The target is a C-X-C motif chemokine from Neobatrachia: MMFFKAACATLTLFLLFTTAAEAMSLLRSATELRCQCVKLETKQISTKIMANIEVIPSGPHCKNVEVIITLKDGNKVCVDPSASWVERIIKLILERQQNEAEAV

The starting binder is a nanobody (VHH): QVQLVESGGGSVQAGGSLRLSCAASGSTSSISMMAWFRQAPGKGREGVAVILSSTYYTDAVKGRFTISQDNAKNTLYLQMNSLKPEDTAMYYCAASSGRIKIPFGGGGFDMDYWGQGTQVTVSS

In silico complex, binder last:
């Protein structure tokens, strides 16, 4: 009886199965959306220091739409999209006419 | 890819109502944001309403227009009531996929997909 060959074959199959399972788990984790915002800024931020606004849709691991403001100094701030001052900013952007942004 | 087709435009008298529809097809599961824009003759294109975590409207249409979408997010609606001659424009449905990044000094929302537009004409 070749117990050593059978033991090697079973170990090989087990290792292949475990690596495939880990690869599938890593692929699932890499494709999942995750909340970026831990804390929301409550104080109104001046539009003069804003550089851009990011809107991240809800997804499997974050049920909230996230709004992130990047400041001109490069810092990022998470804000509540339902706050009245945030609503005014979204409205301001919505009201803009489409112009050549690079033509400043 | 996503295709957007508007319908429901037409001619009405001031004070009338219209309901615009926008049917989305293709890779619609990737759509994260939908909005209505309009362009009046001789003017730039401007936003009208957007659905995000809530609904947002320009001051020009707030209280008169209602943006909505079905639960599958494949159809966007714009109910337009108390129409005025200044509402005359080509109305566009627009959509974006995934994360949206908007330069604050830019020209507004930069949408990934646009429909062909539907004409709304309001006579006095």
């Amino acid at each position: 009886m070749m117990f050593f060959k059978a033991a090697c074959a079973t170990l090989t199959l087990f290792l292949l199965f475990t690596t495939a399972a880990e690869a599938m788990s890593l692929l699932r984790s890499a494709t999942e959306l995750r909340c970026q915002c831990v804390k929301l800024e409550t104080k109104q931020i001046s539009t003069k220091i804003m550089a851009n606004i990011e809107v991240i849709p809800s997804g499997p691991h974050c049920k909230n739409v996230e709004v992130i403001i990047t400041l001109k100094d490069g810092n990022k701030v998470c804000v509540d999209p339902s706050a009245s001052w945030v609503e005014r900013i979204i409205k301001l952007i919505l009201e803009r006419q489409q112009n050549e942004a690079e033509a400043v | 890819q996503v295709q957007l087709v508007e319908s429901g435009g037409g001619s009405v008298q001031a004070g009338g109502s219209l309901r615009l529809s926008c049917a989305a097809s293709g890779s619609t599961s990737s759509i994260s944001m939908m909005a209505w824009f309009r362009q009046a003759p001789g003017k730039g294109r401007e936003g009208v309403a957007v659905i995000l975590s809530s609904t947002y409207y320009t001051d020009a249409v707030k209280g008169r227009f209602t943006i909505s979408q079905d639960n599958a997010k494949n159809t966007l609606y714009l109910q337009m009531n108390s129409l005025k001659p200044e509402d005359t424009a080509m109305y566009y449905c627009a959509a974006s996929s995934g994360r949206i990044k908007i330069p604050f000094g830019g020209g507004g929302f930069d949408m990934d997909y646009w429909g062909q537009g539907t004409q709304v004409t309001v006579s006095s």

The site combines a target strand, A51 to I56, with a helix that presents I90, I93 and L94. The binder's CDR3 pairs with the strand through backbone hydrogen bonds, while CDR2 lies against the helix. Residues are numbered sequentially along each chain, not by an antibody scheme.

All complexes here are modeled, so every binding outcome is a prediction rather than a measurement. Each candidate is built on the baseline, the best design so far, and mutations always refer to the binder.

## Candidate 1: S32V/I102S

With S32V/I102S, the binder is predicted to bind much as before. V32 rests on target P57, as serine did. S102 gives up packing on target I93 but keeps its backbone hydrogen bond to target I53, which needs no particular side chain. The starting design remains the baseline.

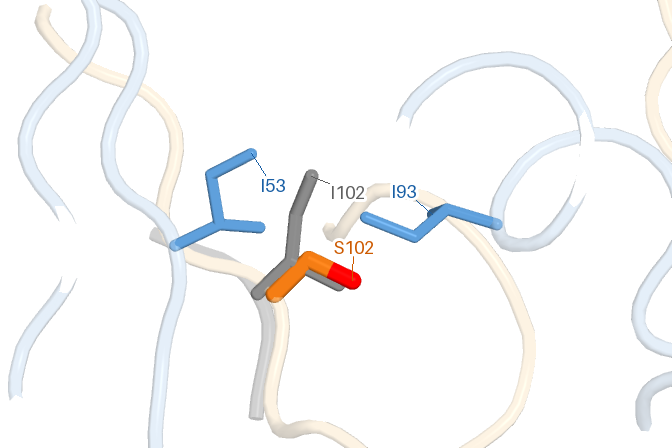
I102S beside target I53 and I93, with the old side chain gray, the new one orange and target residues blue. These views use one predicted model apiece and draw its polar contacts as dashes; the text goes by what most predictions agree on, which may be fewer bonds.

## Candidate 2: R99M/P103Y

Modeling suggests that, upon R99M/P103Y, the binder loses affinity. M99 packs on target E54 as well as I56, while Y103, like proline, only grazes the strand. Binder G106 loses its hydrogen bond to target R96, but K101 gains a salt bridge to target E54, so the contacts offer no clear explanation.

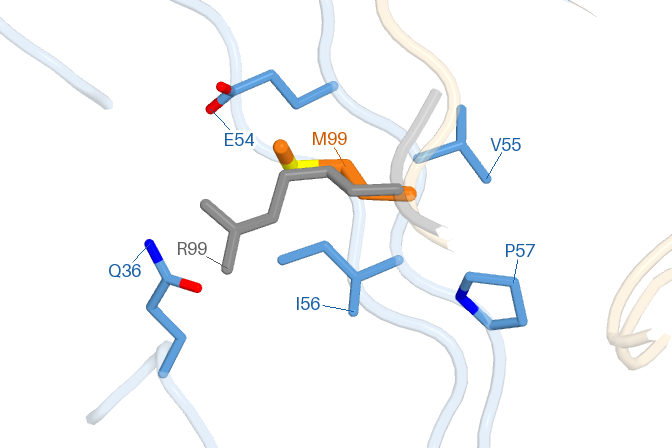
R99M near target E54, V55, I56 and P57.

## Candidate 3: L52P/G105S

Introduced into this binder, L52P/G105S is a predicted setback. Both original residues make only glancing contact with the target, and the variant cannot be placed reliably. Proline removes a backbone NH and restricts the chain, so it may distort CDR2.

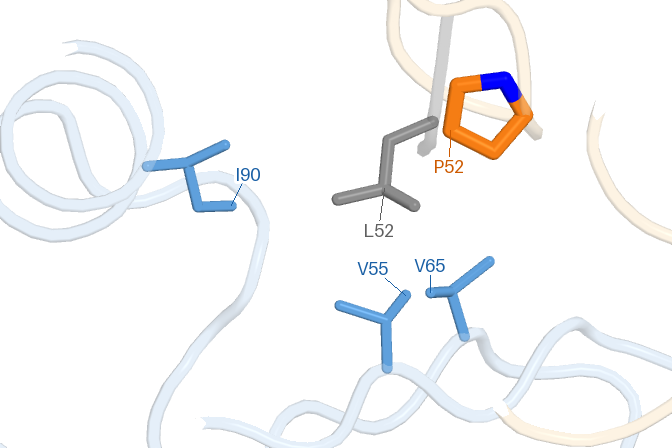
L52P near target V55, V65 and I90.

## Candidate 4: G105L/G106E

Carrying G105L/G106E, the binder is expected to bind like the baseline. L105 reaches target K72, while E106 loses the backbone hydrogen bond to target R96 and forms no salt bridge in its place. The changes may offset each other, and neither is kept.

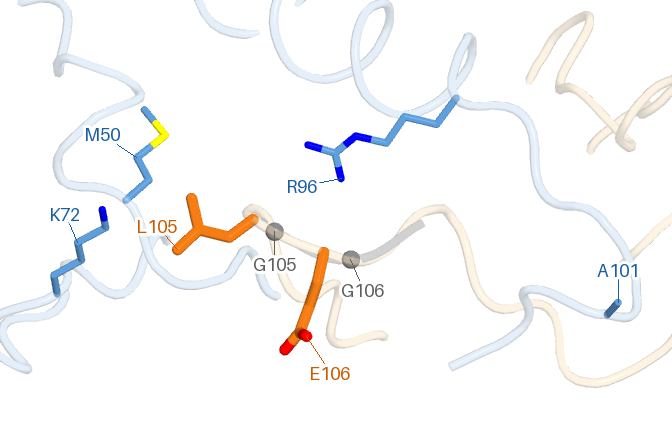
G105L/G106E near target M50, K72 and R96.

## Candidate 5: Y56L/F109L

With Y56L/F109L, predicted binding stays about the same. L56 still packs on target E87 and I90, though it lacks the hydroxyl that bonded to the backbone of target P81. L109 exchanges packing on target I93 and L94 for a backbone hydrogen bond to Q98. These rings seem dispensable here, but the baseline stands.

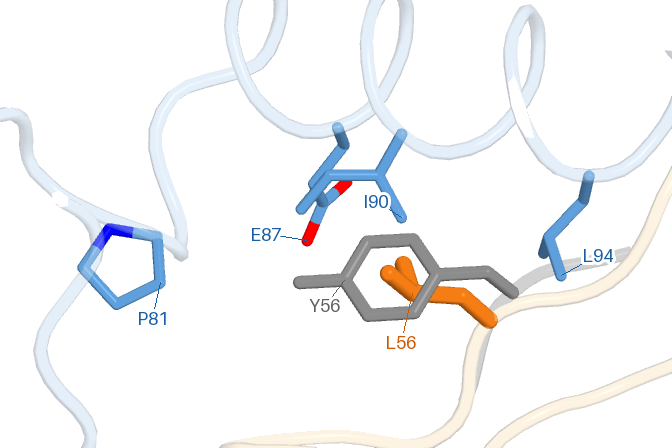
Y56L among target P81, E87, I90 and L94.

## Candidate 6: F104I/G105N

Upon F104I/G105N, the binder gains affinity in the model. F104 packed on target T47, M50 and I89; I104 instead lies along target M50 to I53, keeping both backbone hydrogen bonds, to A51 and R96. N105 makes only light contact. A β-branched residue may suit this strand pairing, though the two mutations cannot be credited separately. This becomes the baseline.

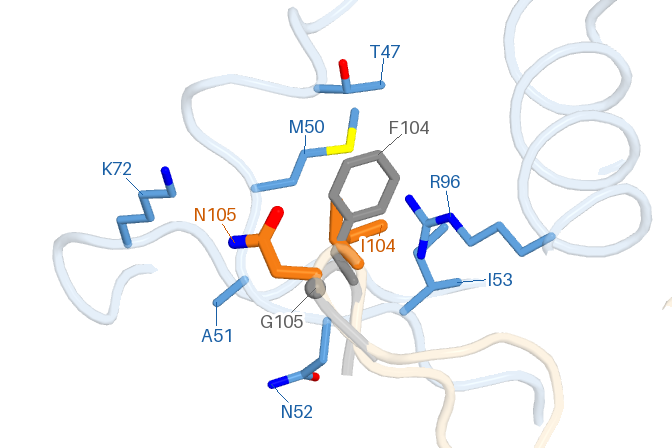
F104I/G105N beside target M50 to I53, K72 and R96.

## Candidate 7: G98K/F109G

In this binder, G98K/F109G is a large predicted setback. No dependable pose emerges. F109 covered target I90, I93 and L94, which glycine cannot do, and lysine adds bulk and charge where G98 sat near target V55 and P57. Either could be responsible.

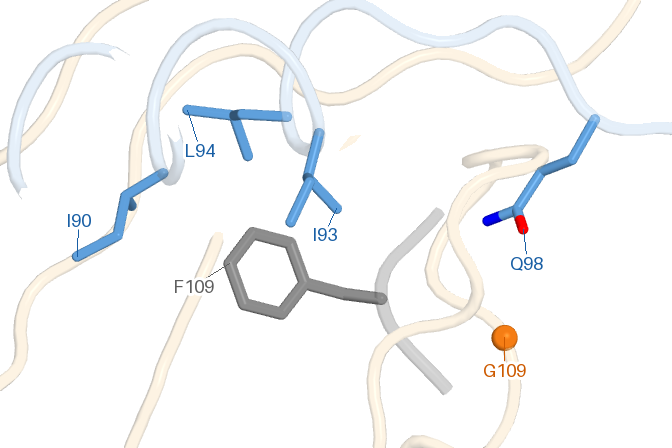
F109G near target I90, I93, L94 and Q98, with the variant laid onto the baseline pose.

## Candidate 8: L52V/G106L

Carrying L52V/G106L, the binder is predicted to bind far worse than the baseline. L52 packed on target V55, and the backbone of G106 bonded to target R96. The variant's placement is uncertain. Valine may be too short, and bulk alone seems an unlikely problem at 106, where glutamate was tolerated.

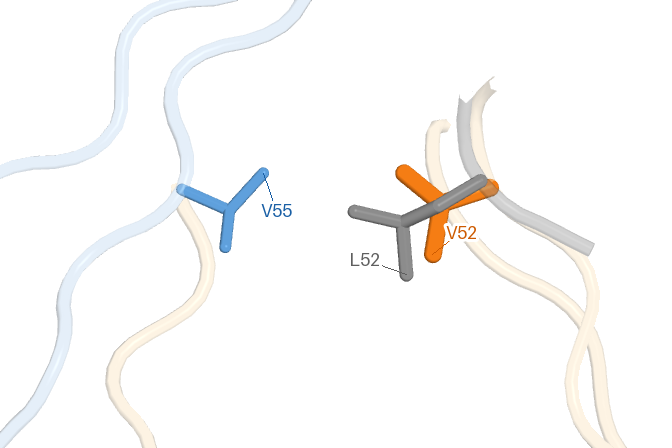
L52V beside target V55.

## Candidate 9: T58Y/I102L

With T58Y/I102L, the binder is expected to bind much more tightly. Y58 keeps threonine's packing on target L94 and E95, extends to Q98 and hydrogen-bonds to the backbone of L94. L102 preserves isoleucine's contacts with target I53 and I93. The pose shifts, and binder S54 gains a hydrogen bond to target E87. Tyrosine's reach is a plausible cause, although it is not tested alone. Both mutations join the baseline.

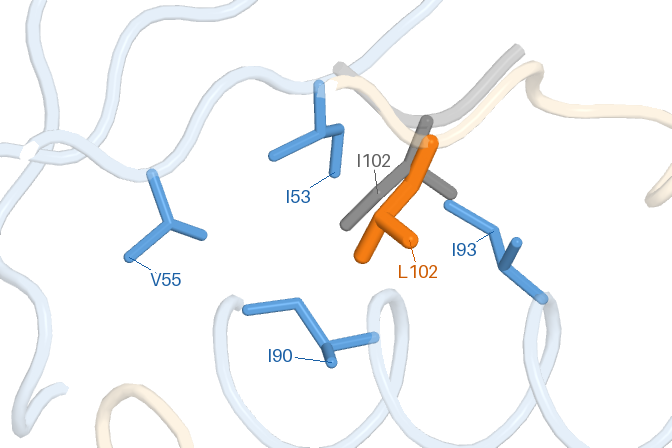
I102L among target I53, V55, I90 and I93.

## Candidate 10: Y57N/L102H

Modeling suggests that, upon Y57N/L102H, affinity falls sharply. N57 loses the backbone hydrogen bond that Y57 made to target K91. H102 retains leucine's contacts, but puts a polar ring against hydrophobic target I93. The pose shifts, and binder S54 and Y56 lose contact with target E87.

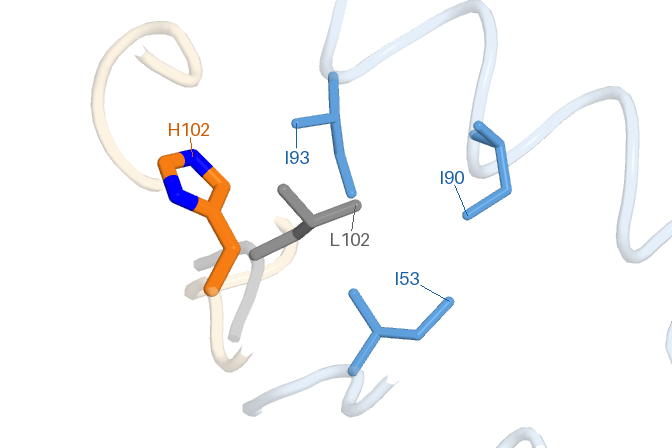
L102H among target I53, I90 and I93.

## Candidate 11: Y56I/N105Q

Introduced here, Y56I/N105Q is predicted to be a major setback. Y56 spanned target E87, I90, K91 and L94, whereas I56 reaches only E87 and K91. Q105 remains peripheral. Lost hydrophobic coverage is a likely cause, consistent with the earlier, tolerated leucine still reaching target I90.

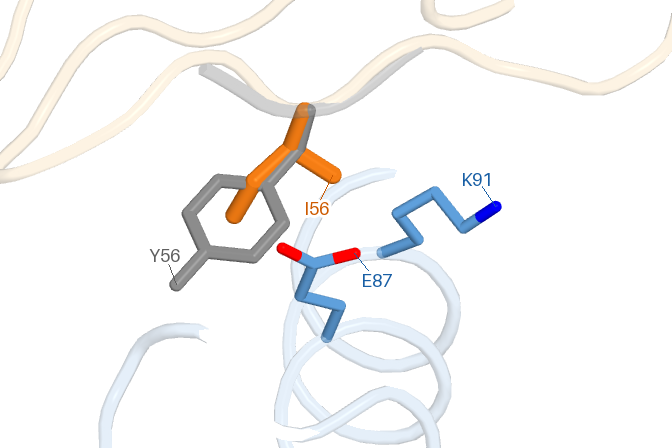
Y56I beside target E87 and K91, with the old binder laid onto the new pose.

## Candidate 12: S53L/P103D

Carrying S53L/P103D, the binder is predicted to bind better than the baseline. Serine only skimmed the hydrophobic patch of target V55, V67, P81 and I90; leucine packs against all of it. D103, like proline, makes little contact. Burying this patch probably outweighs the loss of polar links to target E87 and K91, though D103 may also contribute. This is the new baseline.

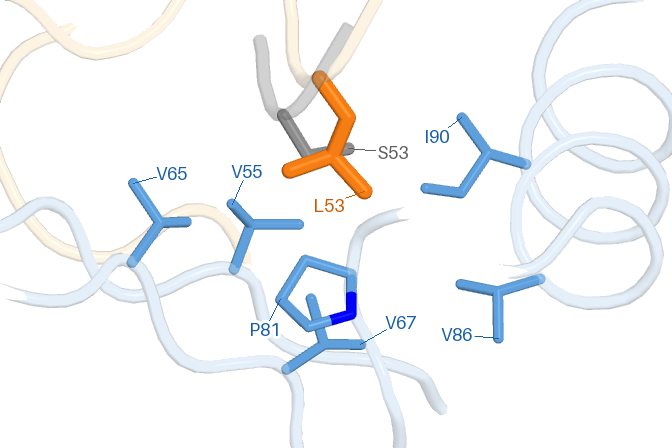
S53L among target V55, V67, P81 and I90.

## Candidate 13: L102R/G106L

With L102R/G106L, predicted binding is far weaker. L102 packed on target I53, I90 and I93 and paired with the backbone of I53; R102 does neither. L106 loses glycine's backbone hydrogen bond, now to target Q97. A long, charged side chain probably fits poorly between strand and helix, but G106L also featured in an earlier large loss.

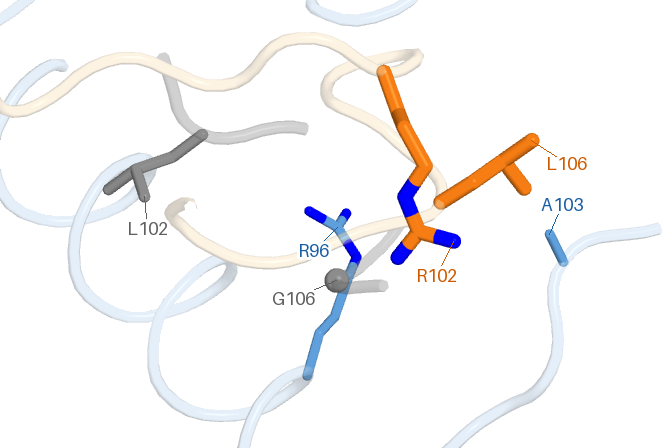
L102R/G106L with target R96 and A103, and the old binder laid onto the new pose.

## Candidate 14: G98I/K101Q

Upon G98I/K101Q, the binder loses much of its modeled affinity. I98 gains packing on target P57. Q101 hydrogen-bonds to target E54, but lacks lysine's complementary charge and its packing on target N52. Binder I104 also loses its backbone bond to target A51, suggesting that the new contacts come at the cost of strand pairing.

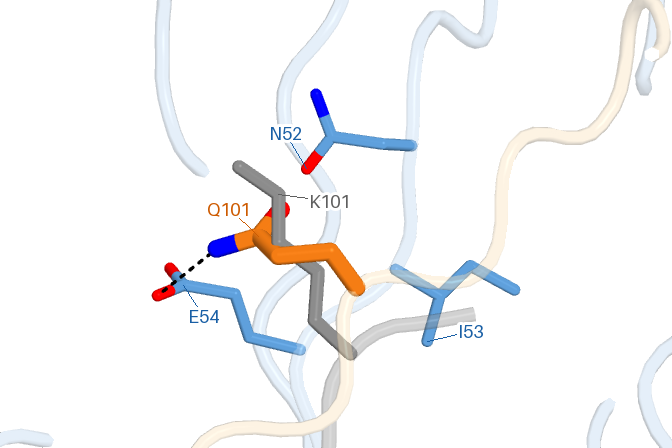
K101Q beside target N52, I53 and E54.

## Candidate 15: N105Y/F109P

In this binder, N105Y/F109P is a computed setback. Y105 gains a hydrogen bond to the backbone of target T47, but P109 gives up the ring's packing on target Q97 and Q98. Binder Y58 also loses its hydrogen bond to target L94. The looser hold on the helix may explain the result.

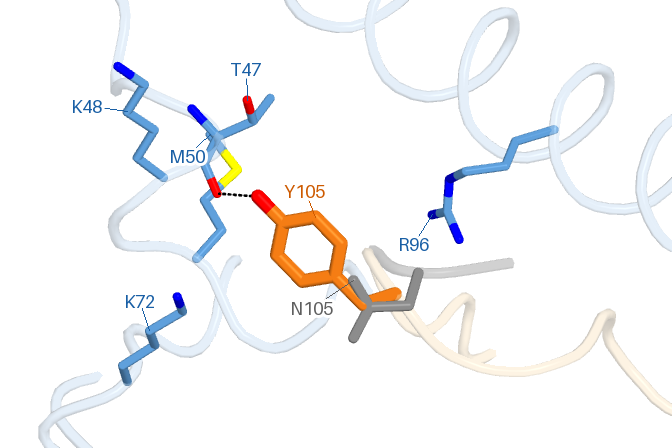
N105Y near target T47, K48, M50 and R96.

## Candidate 16: Y56G/F109E

Carrying Y56G/F109E, the binder is expected to bind far worse than the baseline. G56 loses all packing on target I90, K91 and L94, and E109 only brushes target Q97. The pose shifts, and binder L52 and L53 leave target V55. Unlike the leucines tried earlier, these replacements offer the helix little hydrophobic surface.

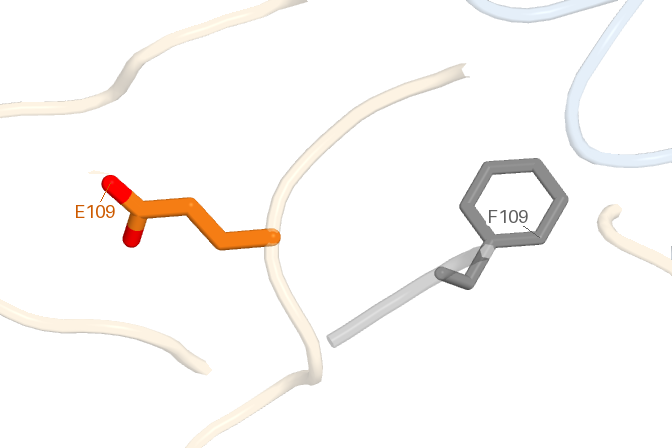
F109E with the old binder laid onto the new pose, and no target residue close enough to draw.

## Candidate 17: L52F/L53E

With L52F/L53E, the binder is predicted to bind much less tightly. Both leucines packed on target V55, and the variant has no reliable pose. Glutamate would bring a charge into the hydrophobic patch that L53 fills, while phenylalanine may crowd it.

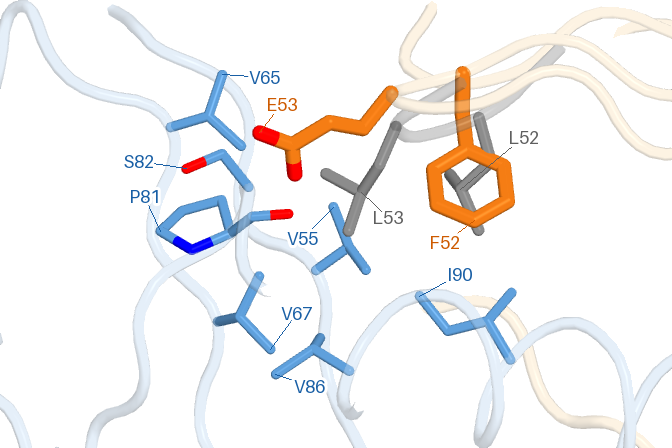
L52F/L53E near target V55, V67, P81 and I90, with the variant laid onto the baseline pose.

## What the predictions favor

The best design is candidate 12, which carries S53L/T58Y/I102L/P103D/F104I/G105N. It has a confidently modeled interface and is predicted to bind far better than the start.

Its sequence is: QVQLVESGGGSVQAGGSLRLSCAASGSTSSISMMAWFRQAPGKGREGVAVILLSTYYYDAVKGRFTISQDNAKNTLYLQMNSLKPEDTAMYYCAASSGRIKLDINGGGFDMDYWGQGTQVTVSS

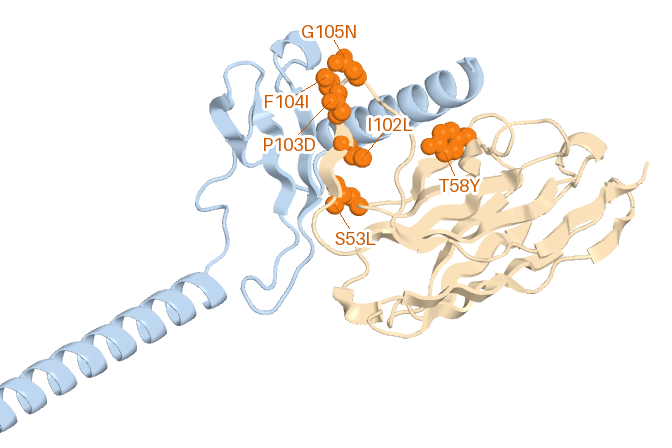
The whole final complex, with the target pale blue, the binder pale orange and side chains that differ from the start as orange spheres.

The predictions favor a CDR3 whose backbone pairs with the target strand, through binder positions 100, 102 and 104. Aliphatic side chains suit 102 and 104, where leucine and isoleucine pack between strand and helix, and K101 complements target E54. In CDR2, they favor leucines at 52 and 53 against the patch around target V55, tyrosine at 58 against target L94 and Q98, and a side chain at 56 that reaches target I90. Position 109 appears to prefer a sizeable hydrophobic residue, while 105 accepts more variety.

Because mutations come in pairs, the cautions are inferences. The predictions argue against charge at 53, histidine or arginine at 102, glycine at 56 or 109, leucine at 106, and replacing L52 or G98. An extra hydrogen bond at the edge is unlikely to repay lost strand pairing or hydrophobic packing.